# Reading a nanobody interface on bacteriohemerythrin

The nanobody in this tutorial covers a largely helical surface of bacteriohemerythrin from Desulfovibrionaceae, where acidic, polar and hydrophobic side chains lie close together. Every structure and every effect on binding described here is inferred by computation, not observed in an experiment.

Target sequence: MPILAWSKELSVGFEAIDDDHRKLIALFNDAHEAAKATAPREFVEKLLTELIEYTGWHFDHEEGLMEQHGYDMIESHKLEHRELADNANMLYVQYLGGDDTVPGVLLPFLRNWLTAHIMGSDRRLGDFLNGYRRREL

Starting nanobody: QVQLQESGGGLVQAGGSLRLSCAASAASFSRLYMGWYRQAPGKERAAAAAAADDDNTYAADSVKGRFTISRDNAKNTVYLQMNSLKPEDTAVYYCAALERNRLGWIYWGQGTQVTVSS

Structure prediction before any mutation:
Amino acid sequence: MPILAWSKELSVGFEAIDDDHRKLIALFNDAHEAAKATAPREFVEKLLTELIEYTGWHFDHEEGLMEQHGYDMIESHKLEHRELADNANMLYVQYLGGDDTVPGVLLPFLRNWLTAHIMGSDRRLGDFLNGYRRREL
Amino acid sequence: QVQLQESGGGLVQAGGSLRLSCAASAASFSRLYMGWYRQAPGKERAAAAAAADDDNTYAADSVKGRFTISRDNAKNTVYLQMNSLKPEDTAVYYCAALERNRLGWIYWGQGTQVTVSS
């Protein structure tokens, strides 16, 4: 059972962001499956690193779209990204230093955070971007 | 902006010691997580040691007890003391820094070669 599955309910109505989210979900599920299967530590570490780096890239991509289009809630949206990073980086550094219990804490934390963020702040951004596009005539 | 420069690599005999240094150019060095990674021939880059702060350091199982990471915040420098070196420790060693409040913001040095001969 994948811990996080893509569905229309996760769509924010903006294809560039939905594409990012589908890749994020795939990377998340890969890391979850490897950790659950007790894969070699180097493999789990590789997948977690890829997930962390892609999530950071995705946040920068969203922030770029927000800046490009003058999104009025940009500061609160960026704050959510910074708060996730602070919490996740603490756990990620512990894992890099050898704490093998981290995937069992970090992955559920990321799943819950991502789901809430996508359905809340990212959906508001998607709605904004779609309204902006209709006004560009 | 963080810039990292490694030094101290080279050729060393098995059982020997080597100390790597990494000088960082950063506005708030003390707020960075610092680490050392290595990439052996034909393998992927992997973490060797990390420091959350002066007193909280971690080392990978393969080097635990032999490698020690430390940092000097006054000099914006992180060190890797490598003892009891083995041929398997031969790799390019990279200094890395991670900003606490930016996910995936990892800064890398250019790397320094360590070669352990038997």

Residues are numbered sequentially along each chain, not by an antibody scheme. Each trial makes replacements in the parent, the best design so far.

## CDR3 and CDR1 near the target's Asn89

What happens when two CDR3 side chains are removed by L98G/I106G? The variant comes out ahead in the prediction and becomes the parent. The binder's Leu98 rested against the target's Asn89, while Ile106 had no lasting contact, and neither glycine has one. However, the binder's Gly104 gains a backbone hydrogen bond to Asn89, and its Arg102 no longer sits close to the like-charged target Arg82. The loop may settle better with less bulk, though neither replacement can be credited alone.

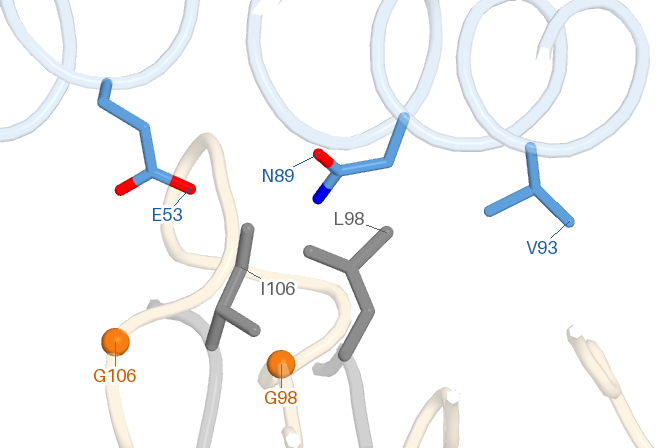
L98G/I106G near target Glu53, Asn89 and Val93, with old side chains gray, new ones orange and target residues blue. Dashes in these pictures mark polar contacts in a single prediction; only those that persist from model to model count as bonds in the text.

Does Y33F, which removes a hydroxyl in CDR1, make a difference? The prediction is about level, and the parent stays. Like tyrosine, phenylalanine lies against the target's Asn89 and Val93, and it also reaches Tyr92. Elsewhere, the binder's Trp105 gains a hydrogen bond to Tyr92, but its Glu44 approaches the like-charged target Glu50. The hydroxyl appears dispensable.

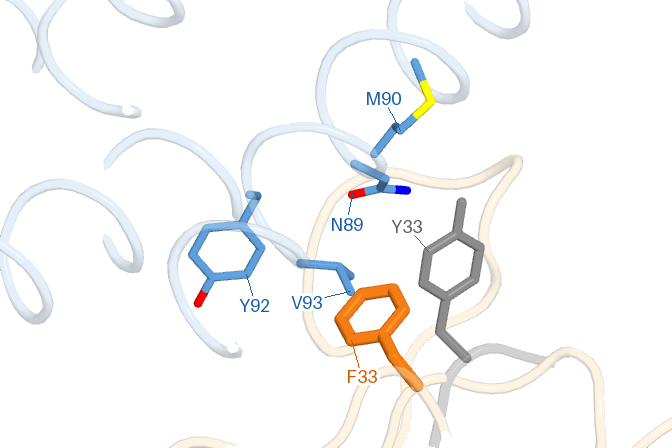
Y33F beside target Asn89, Met90, Tyr92 and Val93.

What about a positive charge there, with Y33R? Predicted affinity is higher, and the replacement is carried forward. Arginine keeps the contact with target Asn89 and gives up Val93, while the binder's Gly106 gains a backbone hydrogen bond to target Glu53. No salt bridge appears, so the benefit may come indirectly, through the seating of CDR3.

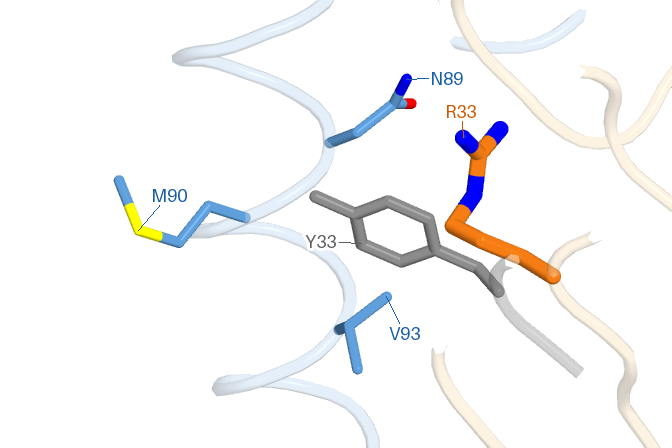
Y33R beside target Asn89, Met90 and Val93.

## The middle of CDR3

Can CDR3 take a small polar residue, as in R102S? The variant is far inferior by the score, with no dependable model of the complex. The parent's Arg102 lies over target Gly56, forms a salt bridge with Asp60 and makes a backbone hydrogen bond to Asn89. Serine has neither the reach nor the charge for that bridge, a likely reason for the loss.

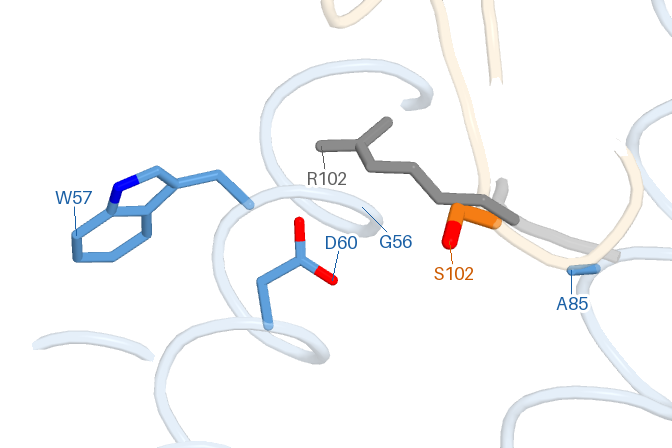
R102S with target Gly56, Trp57, Asp60 and Ala85.

How does L103R fare next door? It comes out far behind in the prediction and finds no convincing placement. The binder's Leu103 nestles among target Ile52, Thr55, Ala85 and Ala88. Putting a charge into this mostly nonpolar hollow is probably costly.

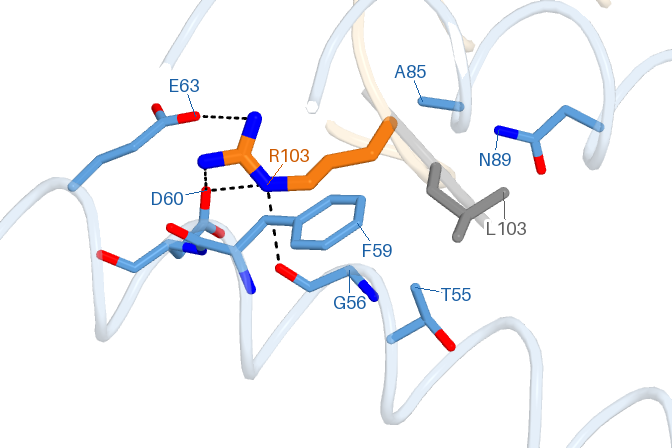
L103R with target Thr55, Gly56, Phe59, Asp60, Glu63, Ala85 and Asn89.

What of the more conservative pair L103I/G104S? This too is expected to hurt greatly, and the binding mode becomes uncertain. Isoleucine branches closer to the backbone than leucine and may fit the same hollow poorly. Serine adds a side chain where the binder's Gly104 hydrogen-bonds through its backbone to target Asn89. Either could be responsible.

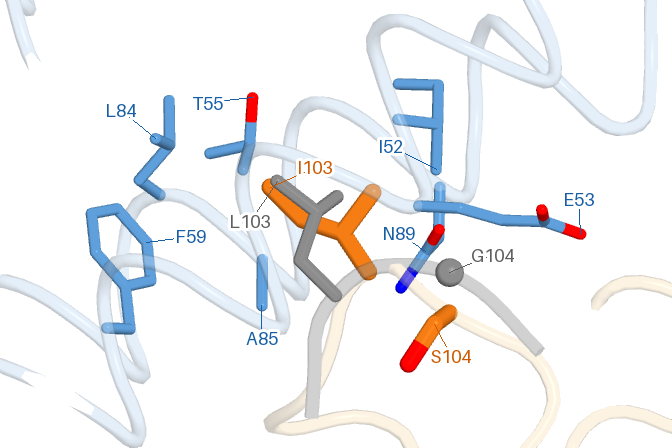
L103I/G104S with target Ile52, Glu53, Thr55, Phe59, Leu84, Ala85 and Asn89.

Suppose one aromatic ring is added and another removed, through R102F/W105G? Predicted affinity is much lower, and no reliable pose emerges. Phenylalanine cannot form a salt bridge with target Asp60. Glycine removes the ring with which the binder's Trp105 leaned on target Glu53 and Tyr92, and may loosen its backbone hydrogen bond to Glu53. The two effects cannot be separated.

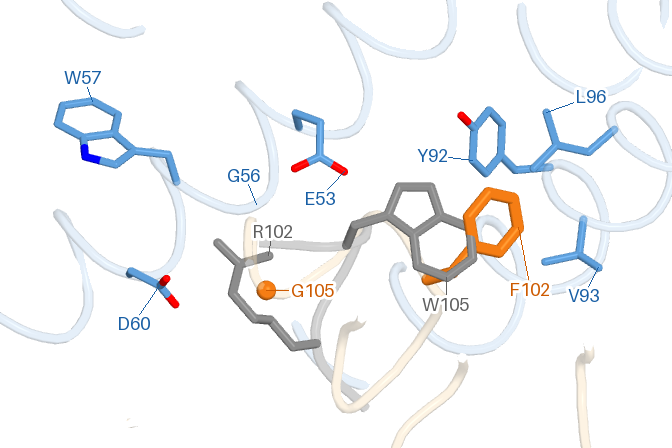
R102F/W105G laid onto the parent's pose, with target Glu53, Gly56, Trp57, Asp60, Tyr92, Val93 and Leu96.

What does R33G/R102K do across CDR1 and CDR3? It falls far behind in the prediction, without a trustworthy pose. Lysine keeps the positive charge but lacks arginine's broad, flat guanidinium group, which may matter at target Asp60. Yet glycine also removes the side chain touching target Asn89, so lysine cannot be judged alone.

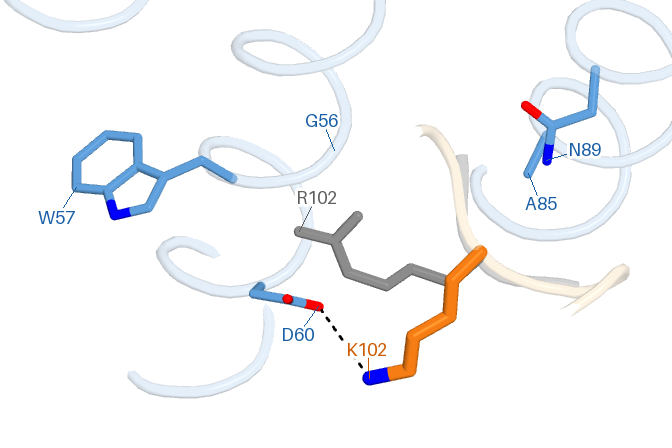
R102K with target Gly56, Trp57, Asp60, Ala85 and Asn89.

## CDR2 and CDR3 across the two helices

How does added bulk in CDR2 and CDR3, Y58W/G98I, play out? The result is far inferior by the score, and the binder shifts on the target. Its Tyr58 touched target Val93 and Gly97, whereas tryptophan touches Leu96 and Gly97. Isoleucine meets target Asn89 and Tyr92, where glycine had no lasting contact. Meanwhile, the binder's Arg33 leaves Asn89, its Glu44 leaves target Lys46, and its Ala47 loses a backbone hydrogen bond to target Glu45. The new packing seems to come at the expense of the overall fit.

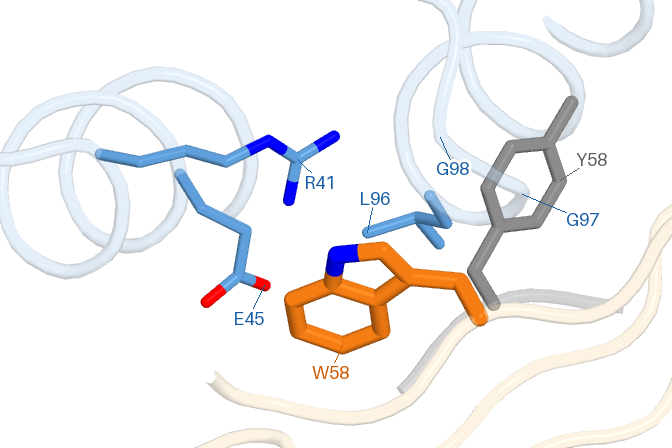
Y58W with the old binder laid onto the new pose, near target Arg41, Glu45, Leu96, Gly97 and Gly98.

Is a long, neutral polar residue enough in CDR3, with R102Q? The modelled affinity drops sharply, and the complex cannot be placed with confidence. Glutamine can donate hydrogen bonds but offers target Asp60 no opposite charge. Together with the serine result, this suggests that polarity alone cannot stand in for arginine.

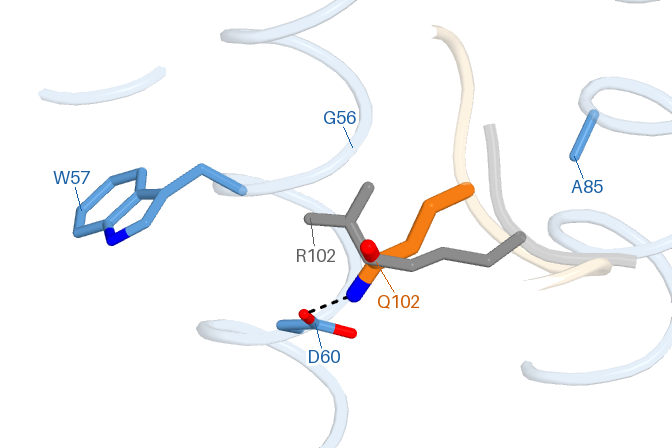
R102Q with target Gly56, Trp57, Asp60 and Ala85.

And if the neighboring residue is lengthened by N101Q? The score hardly moves, so the parent is retained. Both amides rest against target Arg82, and the extra methylene apparently neither adds nor disturbs much.

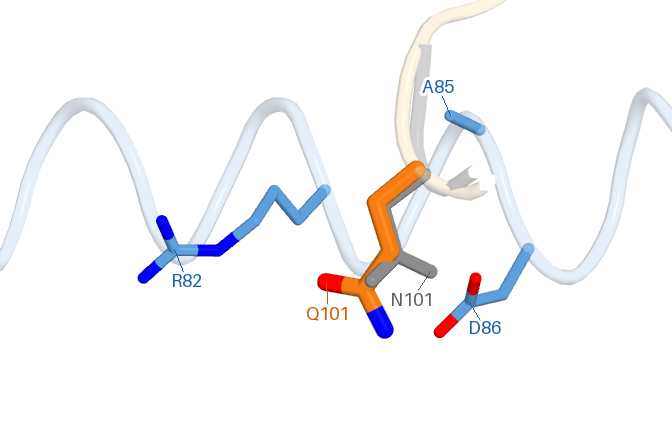
N101Q with target Arg82, Ala85 and Asp86.

What follows from G104N by itself in CDR3? It is expected to hurt badly, leaving no credible pose. The parent's Gly104 brings its backbone up to target Asn89. A side chain may crowd that approach or disfavor the loop's shape, which would also fit the earlier variant containing serine here.

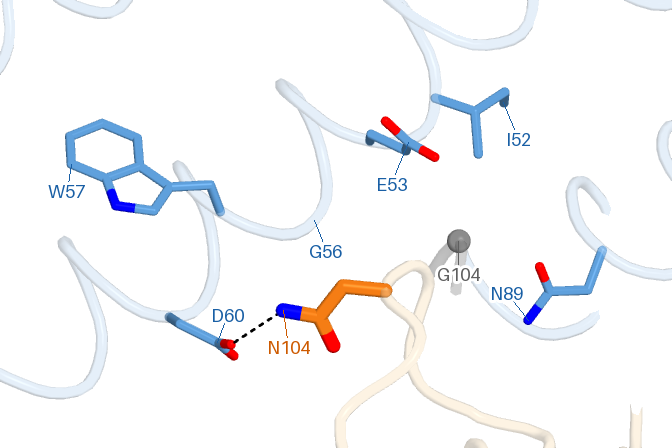
G104N with target Ile52, Glu53, Gly56, Trp57, Asp60 and Asn89.

Can an arginine and an aromatic residue trade loops, as in Y58R/R102F? This variant is far behind in the prediction, its placement again uncertain. It removes both the ring against target Val93 and Gly97 and the charge beside Asp60. Since every loss of the binder's Arg102 has gone poorly, the trial says little about Arg58.

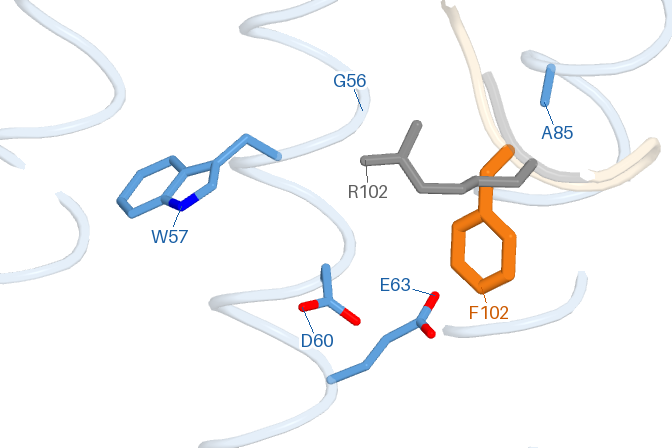
R102F with target Gly56, Trp57, Asp60, Glu63 and Ala85.

Does D55G in CDR2 matter? It is superior by the score and gives the new parent. Neither aspartate nor glycine holds a contact with the target, and the binder's Tyr58 loses its touch on target Gly97. The contacts do not explain the gain, though loop flexibility or the removal of a negative charge could contribute.

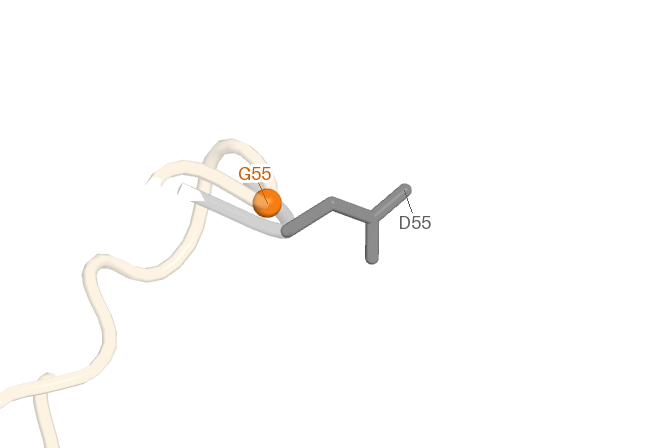
D55G, with no target residue close enough to be drawn.

## The flanks of CDR3, with CDR1

What comes of a proline and a smaller ring, E99P/W105Y? Predicted affinity rises, and both replacements are kept. Binder position 99 has no persistent contact before or after. Tyrosine preserves the backbone hydrogen bond to target Glu53 but gives up tryptophan's packing against Glu53 and Tyr92, while the binder's Leu103 exchanges target Ala88 for Phe59. Proline may stiffen the loop, or tyrosine may let it reseat, but neither is tested alone.

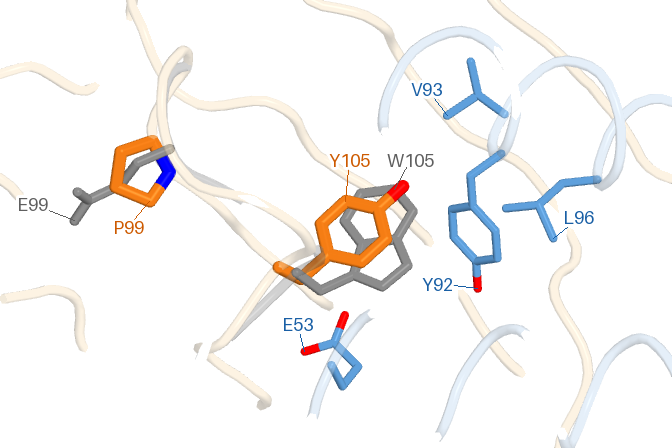
E99P/W105Y with target Glu53, Tyr92, Val93 and Leu96.

Where does R33Y/Y105F lead, with tyrosine back in CDR1 and a hydroxyl removed from CDR3? It is far inferior by the score, and the parent stands. Arg33 only grazed target Asn89, whereas tyrosine presses on Asn89 and Val93. Phenylalanine keeps the backbone bond to target Glu53 and adds contact with Tyr92 and Leu96. But the binder's Leu103 slips from target Phe59 back to Ala88, and its Trp108 leaves Glu53. These rearrangements may outweigh the added packing, although neither replacement is isolated.

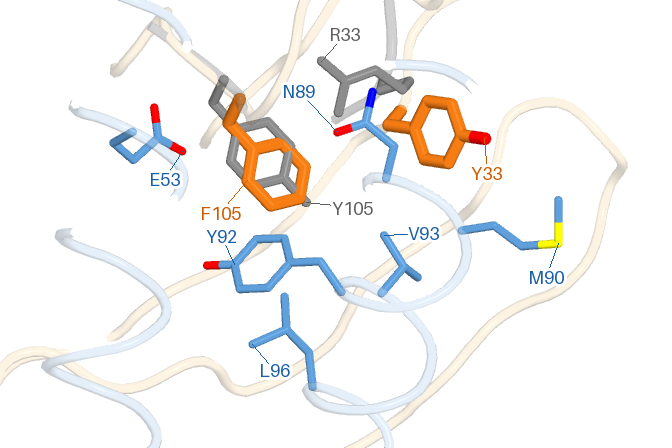
R33Y/Y105F with target Glu53, Asn89, Met90, Tyr92, Val93 and Leu96.

## The whole interface

The best design overall carries Y33R/D55G/L98G/E99P/W105Y/I106G. It comes out far ahead of the start in the prediction, with a confidently modelled interface.

Final nanobody: QVQLQESGGGLVQAGGSLRLSCAASAASFSRLRMGWYRQAPGKERAAAAAAADDGNTYAADSVKGRFTISRDNAKNTVYLQMNSLKPEDTAVYYCAAGPRNRLGYGYWGQGTQVTVSS

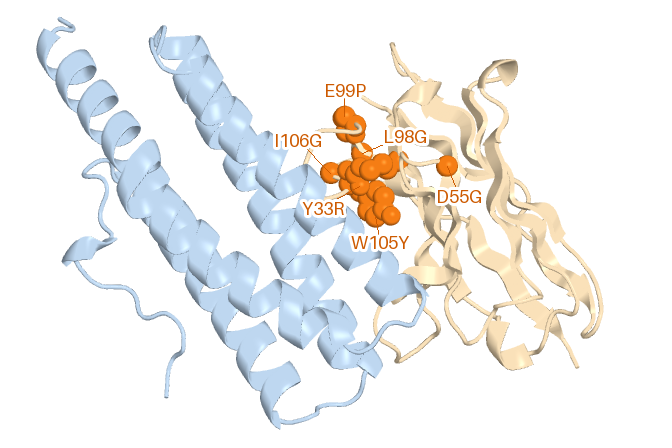
The final complex, with the target pale blue, the binder pale orange and side chains that differ from the start as orange spheres.

The predictions favor a CDR3 that sets Arg102 against target Asp60 and fits Leu103 among target Ile52, Thr55, Phe59 and Ala85. They also favor backbone hydrogen bonds, from binder Arg102 and Gly104 to target Asn89, and from binder Tyr105 and Gly106 to target Glu53. Binder position 101 accepts either amide beside target Arg82.

Around this core, the binder's Tyr58 covers target Val93, Gln94 and Gly97. The framework contributes too, with Tyr37 hydrogen-bonding to target Tyr92, Ala47 meeting target Glu45 and Leu96, and Trp108 resting on target Glu53.

The computed preferences are for arginine at binder position 33 and glycine at 55, with glycines at 98 and 106 and the Pro99/Tyr105 combination each supported only as a pair. They argue against losing Arg102, putting a charge at 103 or adding a side chain at 104. Extra packing near target Tyr92 and Leu96 is not favored when it disturbs the rest of the fit.